# Recognizing a mixed surface on molybdenum cofactor guanylyltransferase

A protein surface that mixes nonpolar and charged groups makes two demands on a partner. The nonpolar groups must be covered closely enough to displace water, while the charges must be paired or left solvated. This site on molybdenum cofactor guanylyltransferase from Sphingomonadales posed both: it offered a loop bearing tryptophan, phenylalanine and prolines, with helices and acidic and basic side chains nearby. The starting design was a helical minibinder of 68 residues.

Target sequence: MKILGVVLAGGRSSRFGSDKAEASWHGGSLLDNAVTFLAPQVDEVRVAGREDAPVASLADWPAPGFGPLGGIAAALREACSRRFDAVLSIPVDAPMLPDDLSSTLQPGPSFLSELPVAGCWPVETLAPLEELMLSDRSKSVRAFAEACGARTVSLDRPIFNINTVDDLQRAHAFERETH

Starting binder sequence: MSEVFERFARVLIRALLKGDMDERGARELRQNFRKEVAIARRQGIDTSEIERAYDAAEARFLRRRARQ

On the binder's first helix, Phe8, Val11 and Leu12 met around target Pro62, and Arg14 paired with target Asp136. On its second helix, Leu29 lay against target Ala63 and Pro64, Asn32 hydrogen-bonded to the loop's backbone, and Glu36 paired with target Arg77.

All structures and changes in binding described here were computed, not measured.

## 1. Leu29Ile and Glu36Ile

The Leu29Ile/Glu36Ile mutant was predicted to bind the target far less avidly than the running best, at this point the starting design. Binder Leu29 had rested on target Ala63 and Pro64, and binder Glu36 had formed a salt bridge with target Arg77. The edits removed that charge and put two β-branched residues, which tend to suit helices less well, into the second helix. The mutant could not be placed reliably on the target, so its contacts were unknown and neither edit could be singled out. Both were dropped.

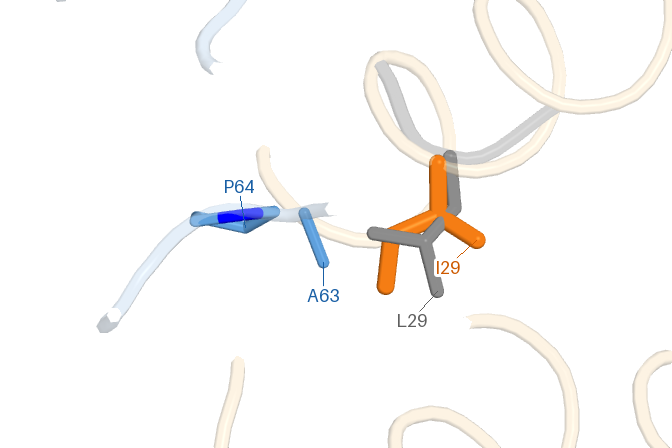
Leu29Ile is laid onto the earlier pose, with the old side chain gray, the new one orange, and target Ala63 and Pro64 blue. Throughout, dashed lines are the polar contacts of just the one model drawn; a bond that most other predictions lack is treated as absent in the text.

## 2. Glu28Tyr

As a variant of the running best, Glu28Tyr was computed to be about equally effective at binding. Glu28, on the binder's second helix, had touched target Ala59 and sat near the like charge of target Glu51. Tyrosine removed that repulsion and lay against target Glu51 and Pro64. The exchange apparently brought little net benefit, and the starting design was kept.

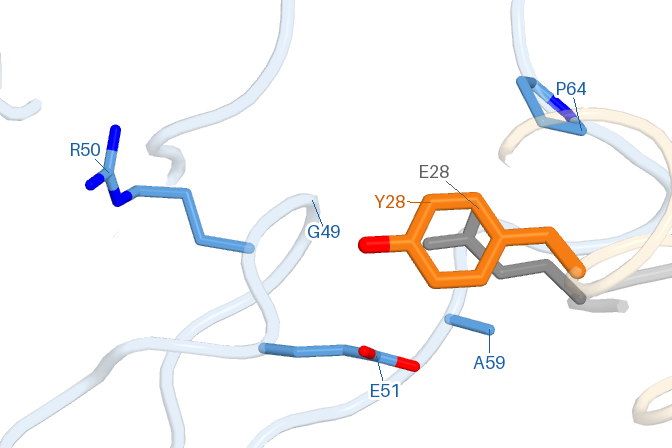
Glu28Tyr is shown with target Gly49, Arg50, Glu51, Ala59 and Pro64.

## 3. Val11Phe and Arg14Leu

After Val11Phe and Arg14Leu, the binder was predicted to hold the target more tightly than the running best did. Binder Val11 had reached target Pro62 and Phe66, whereas the larger phenylalanine spanned from Trp61 and Pro62 in the target's loop to Glu130, Met133 and Leu134 in a target helix. Binder position 14 traded its salt bridge with target Asp136 for nonpolar contact with Leu134.

The pose shifted, and binder Arg7 left target Leu134 to pair with Glu130. Broader nonpolar coverage plausibly outweighed the lost interactions, although this comparison did not separate the edits. Both were carried forward.

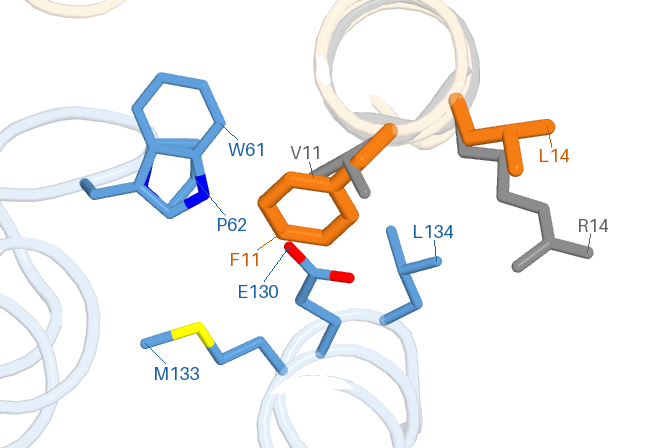
Val11Phe and Arg14Leu are shown with target Trp61, Pro62, Glu130, Met133 and Leu134, the old binder laid onto the new pose.

## 4. Ala15Ile

Grafting Ala15Ile onto the running best greatly improved its predicted grip on the target. Binder Ala15, one helical turn beyond Phe11, had touched only target Pro62. Isoleucine kept that contact and extended to target Met133 and Leu134, while binder Phe8 gained contact with target Leu126. The added carbons probably filled space between the target's loop and helix that a methyl group had left open. The edit joined the running best.

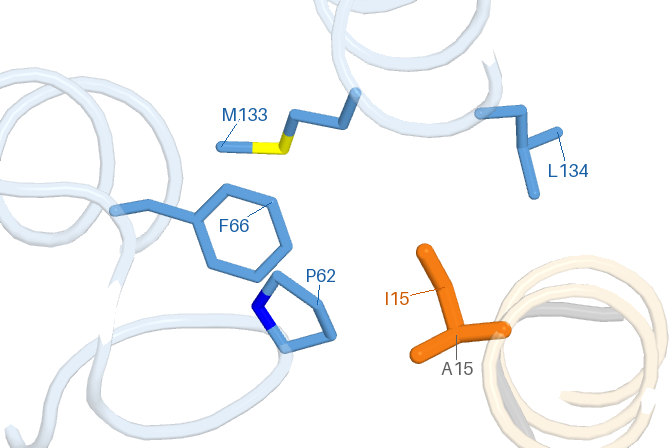
Ala15Ile is shown with target Pro62, Phe66, Met133 and Leu134.

## 5. Leu29Gln

Leu29Gln gave a binder expected to be on par with the running best. In the current pose, binder Leu29 lay against target Pro62 and Ala63, and glutamine retained only the Pro62 contact. Tolerance of a polar amide suggested that this second-helix position did not need a strictly hydrophobic side chain. Leucine was retained.

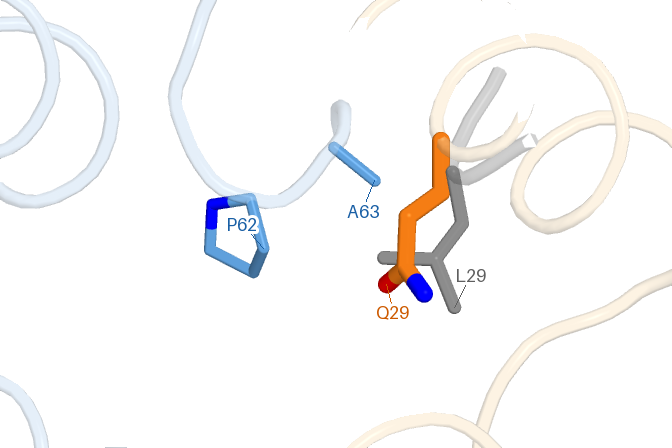
Leu29Gln is shown beside target Pro62 and Ala63.

## 6. Phe8Ile and Glu36Asp

The Phe8Ile/Glu36Asp mutant was predicted to bind far less avidly than the running best. Binder Phe8 had contacted target Trp61, Arg77, Cys80 and Leu126, of which isoleucine reached only Trp61. Binder Asp36 preserved the salt bridge to target Arg77 but lost glutamate's contact with Trp61. The pose moved, drawing binder Phe11 off target Trp61 and Glu130 and onto Phe66. Loss of the broad ring at position 8 was a plausible cause, though the edits were made together. Neither was kept.

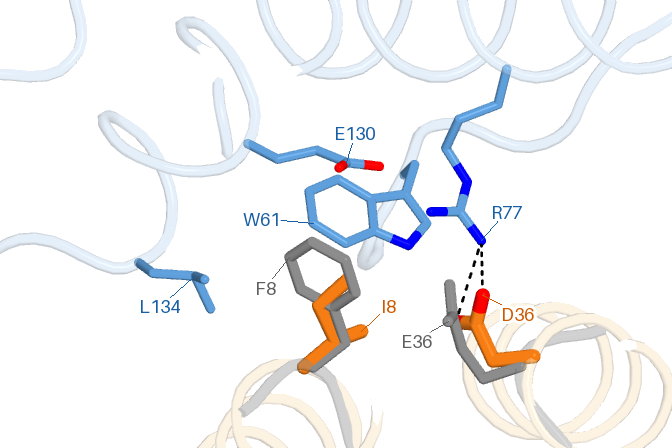
Phe8Ile and Glu36Asp are shown with target Trp61, Arg77, Glu130 and Leu134, the old binder laid onto the new pose.

## 7. Leu12Val

As a variant of the running best, Leu12Val was computed to be a much weaker binder. Leu12, on the binder's first helix, had touched target Trp61 and Pro62, and the shorter valine kept only Trp61. Binder Phe8 also lost target Cys80 and Leu126, and binder Asn32 lost its hydrogen bond to the backbone of target Asp60. A short, β-branched residue here appeared to unsettle the surrounding interface. The edit was discarded.

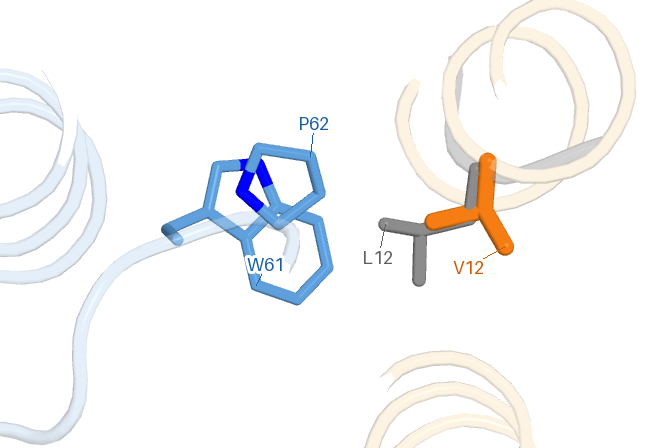
Leu12Val is shown beside target Trp61 and Pro62.

## 8. Phe11Val

After Phe11Val, the binder was predicted to hold the target far more loosely than the running best did. This reversion removed the ring that had linked the target's loop to Glu130, Met133 and Leu134, and no dependable bound arrangement emerged. Valine had been compatible with the starting pose, but the design had evidently come to rely on phenylalanine. This single edit isolated the importance of binder Phe11, which stayed.

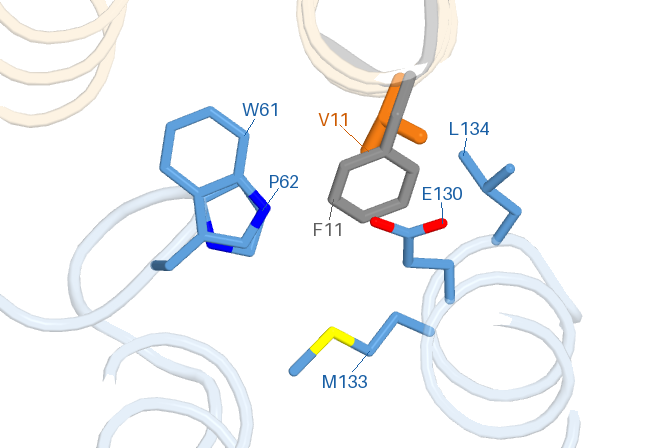
Phe11Val is shown with target Trp61, Pro62, Glu130, Met133 and Leu134.

## 9. Lys18Leu

Grafting Lys18Leu onto the running best greatly loosened its modelled grip. Lys18, on the binder's first helix, had both leaned on target Leu134 and formed a salt bridge with target Asp136. Leucine found no lasting contact, and the pose shifted, with binder Phe8 leaving target Arg77 and Cys80. Lysine's long hydrocarbon stem and charged tip seemed to suit this boundary between nonpolar and acidic surface, and it was retained.

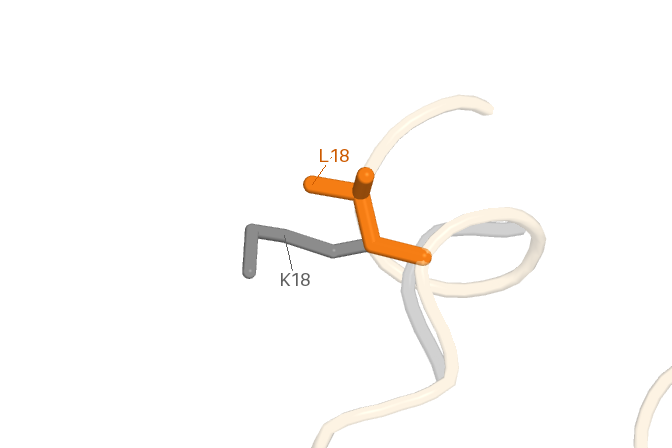
Lys18Leu is shown with the old binder laid onto the new pose and no target residue near enough to draw.

## 10. Gly25Thr and Ile39Glu

Gly25Thr with Ile39Glu gave what was expected to be a far poorer binder than the running best. On the binder's second helix, Gly25 had only grazed target Ala63, and Ile39 had only brushed target Arg77. The mutant's position on the target could not be assigned with confidence, and those marginal contacts did not explain so large a loss. Both edits were dropped.

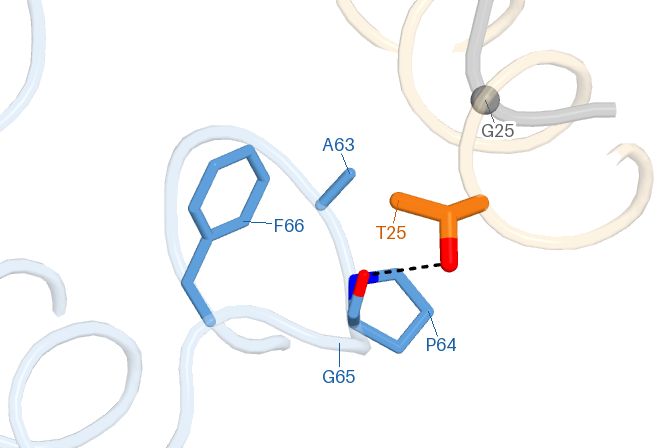
Gly25Thr is shown with target Ala63, Pro64, Gly65 and Phe66.

## 11. Phe11Leu

The Phe11Leu mutant was predicted to bind far less avidly than the running best. Binder Leu11 contacted target Pro62 and Phe66, as the original valine had, and gave up Trp61, Glu130, Met133 and Leu134. The pose shifted, and binder Phe8 lost target Arg77 and Cys80. Together with the valine result, this implied that hydrophobicity alone was insufficient and that the ring's reach and flat shape mattered. Phenylalanine remained.

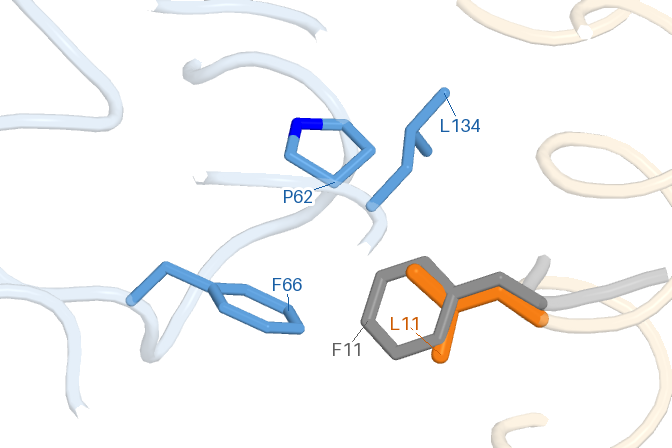
Phe11Leu is shown with target Pro62, Phe66 and Leu134, the old binder laid onto the new pose.

## 12. Leu12Met and Glu36Asp

As a variant of the running best, Leu12Met/Glu36Asp was computed to be a stronger binder. Where binder Leu12 had rested against target Trp61 and Pro62, methionine only skimmed these and Arg77. Binder Asp36 kept the salt bridge to target Arg77 but no longer touched Trp61, and binder Asn32 lost contacts with target Asp60 and Trp61.

These contacts did not account for the gain. Flexible, unbranched methionine may have fitted with less strain, but neither edit was tested alone. The result did make Phe8Ile the likelier source of the loss in mutant 6, which also contained Glu36Asp. Leu12Met and Glu36Asp were both carried forward.

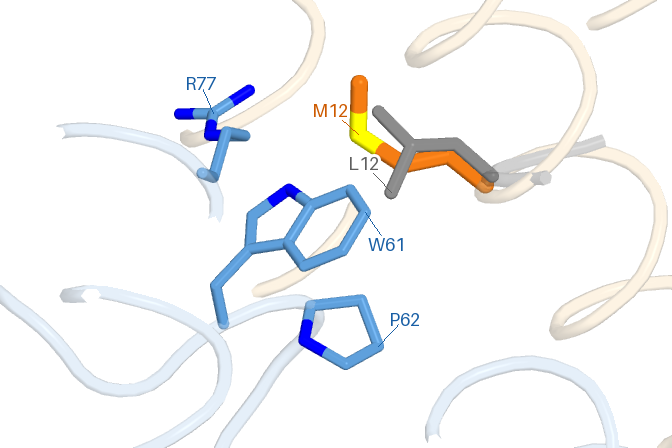
Leu12Met is shown with target Trp61, Pro62 and Arg77.

## 13. Gly25Asp

After Gly25Asp, the binder was predicted to hold the target about as tightly as the running best did. Aspartate lay against target Pro64, where glycine had scarcely reached Ala63. Binder Ile15 also gained target Phe66, and binder Lys18 hydrogen-bonded to the backbone of target Ser135. The cost of partly desolvating a carboxylate may have offset these additions. Position 25 could thus accept a side chain, but glycine was kept.

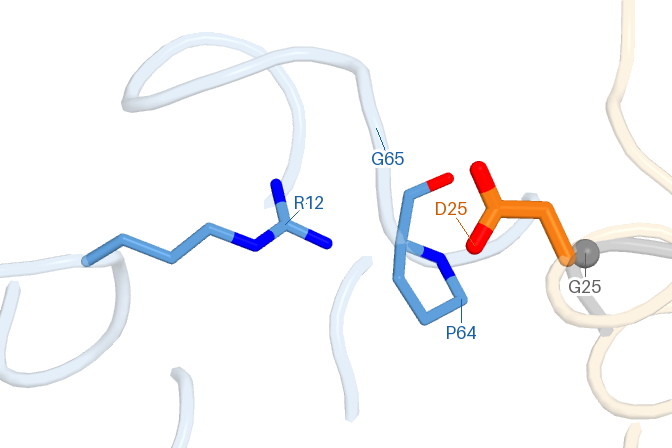
Gly25Asp is shown with target Arg12, Pro64 and Gly65.

## 14. Asp20Leu and Met21Leu

Grafting Asp20Leu and Met21Leu onto the running best loosened its predicted grip. In the binder's loop, Asp20 had sat near the like charge of target Asp136, and Met21 had made no persistent contact. Now Leu20 touched target Leu134, and Leu21 touched target Ala63 and Phe66. However, binder Ile15 lost target Met133, and binder Lys18 lost both target Ser135 and its salt bridge to Asp136. The new nonpolar contacts seemingly displaced more valuable ones, and neither edit was kept.

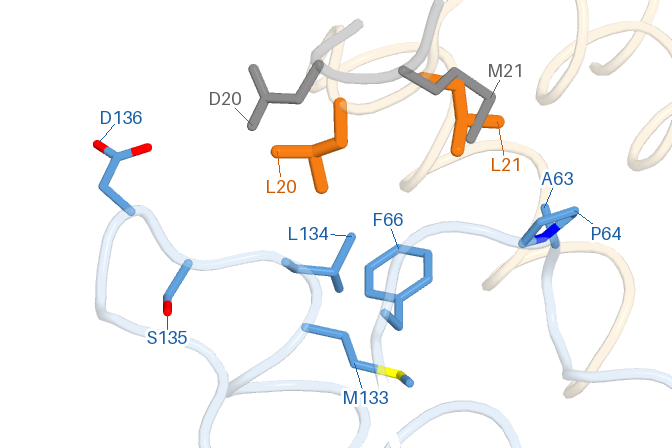
Asp20Leu and Met21Leu are shown with target Ala63, Pro64, Phe66 and Met133 through Asp136.

## 15. Met21Phe and Asp36Gln

Met21Phe with Asp36Gln gave a binder expected to be far poorer than the running best. Phenylalanine in the binder's loop, like methionine before it, found no stable partner on the target. Binder Gln36 replaced the salt bridge to target Arg77 with a hydrogen bond. The lost charge pair, an unaccommodated ring, or both could have been responsible. The edits were dropped.

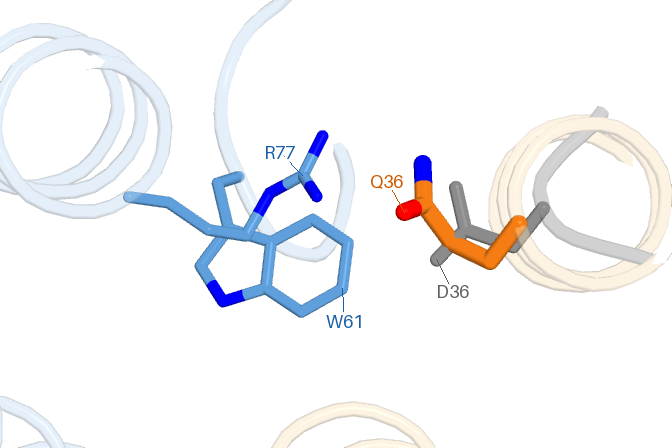
Asp36Gln is shown beside target Trp61 and Arg77.

## The final design

The overall best was mutant 12, which carried Val11Phe, Leu12Met, Arg14Leu, Ala15Ile and Glu36Asp. It was predicted to bind far better than the starting design, and its interface was modelled with confidence.

Final binder sequence: MSEVFERFARFMILILLKGDMDERGARELRQNFRKDVAIARRQGIDTSEIERAYDAAEARFLRRRARQ

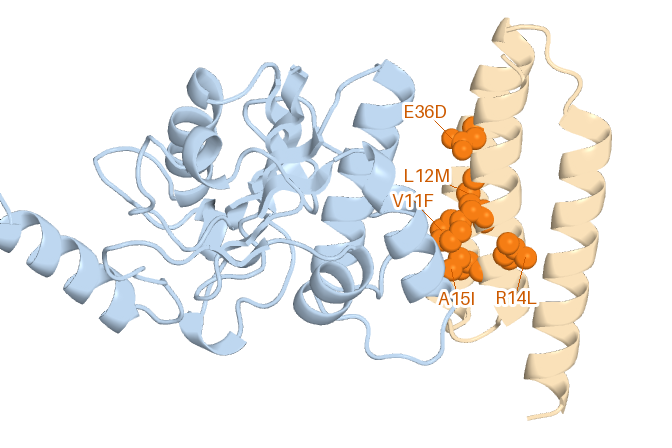
The final complex is shown with the target pale blue, the binder pale orange, and side chains that differ from the start as orange spheres.

## What the target wanted from a binder

The predictions favored a nonpolar face on the binder's first helix, joining target Trp61 and Pro62 to the helical surface around Met133 and Leu134. They called for phenylalanine at binder position 11 and a bulky aliphatic residue, isoleucine, at 15. Phenylalanine at 8, leucine at 14 and methionine at 12 completed that face, although the evidence for these came from paired edits.

Around this core, the favored design had complementary charges: binder Lys18 against target Asp136, binder Arg7 against target Glu130, and an acid at binder position 36 against target Arg77. Of these, only Lys18 was tested alone. Single edits at binder positions 25, 28 and 29 made little predicted difference.

The predictions argued against replacing the binder's interface rings with smaller aliphatic groups, shortening position 12 to valine, and adding hydrophobic residues at the expense of peripheral salt bridges. Added nonpolar bulk was favored where it bridged the target's loop and helix.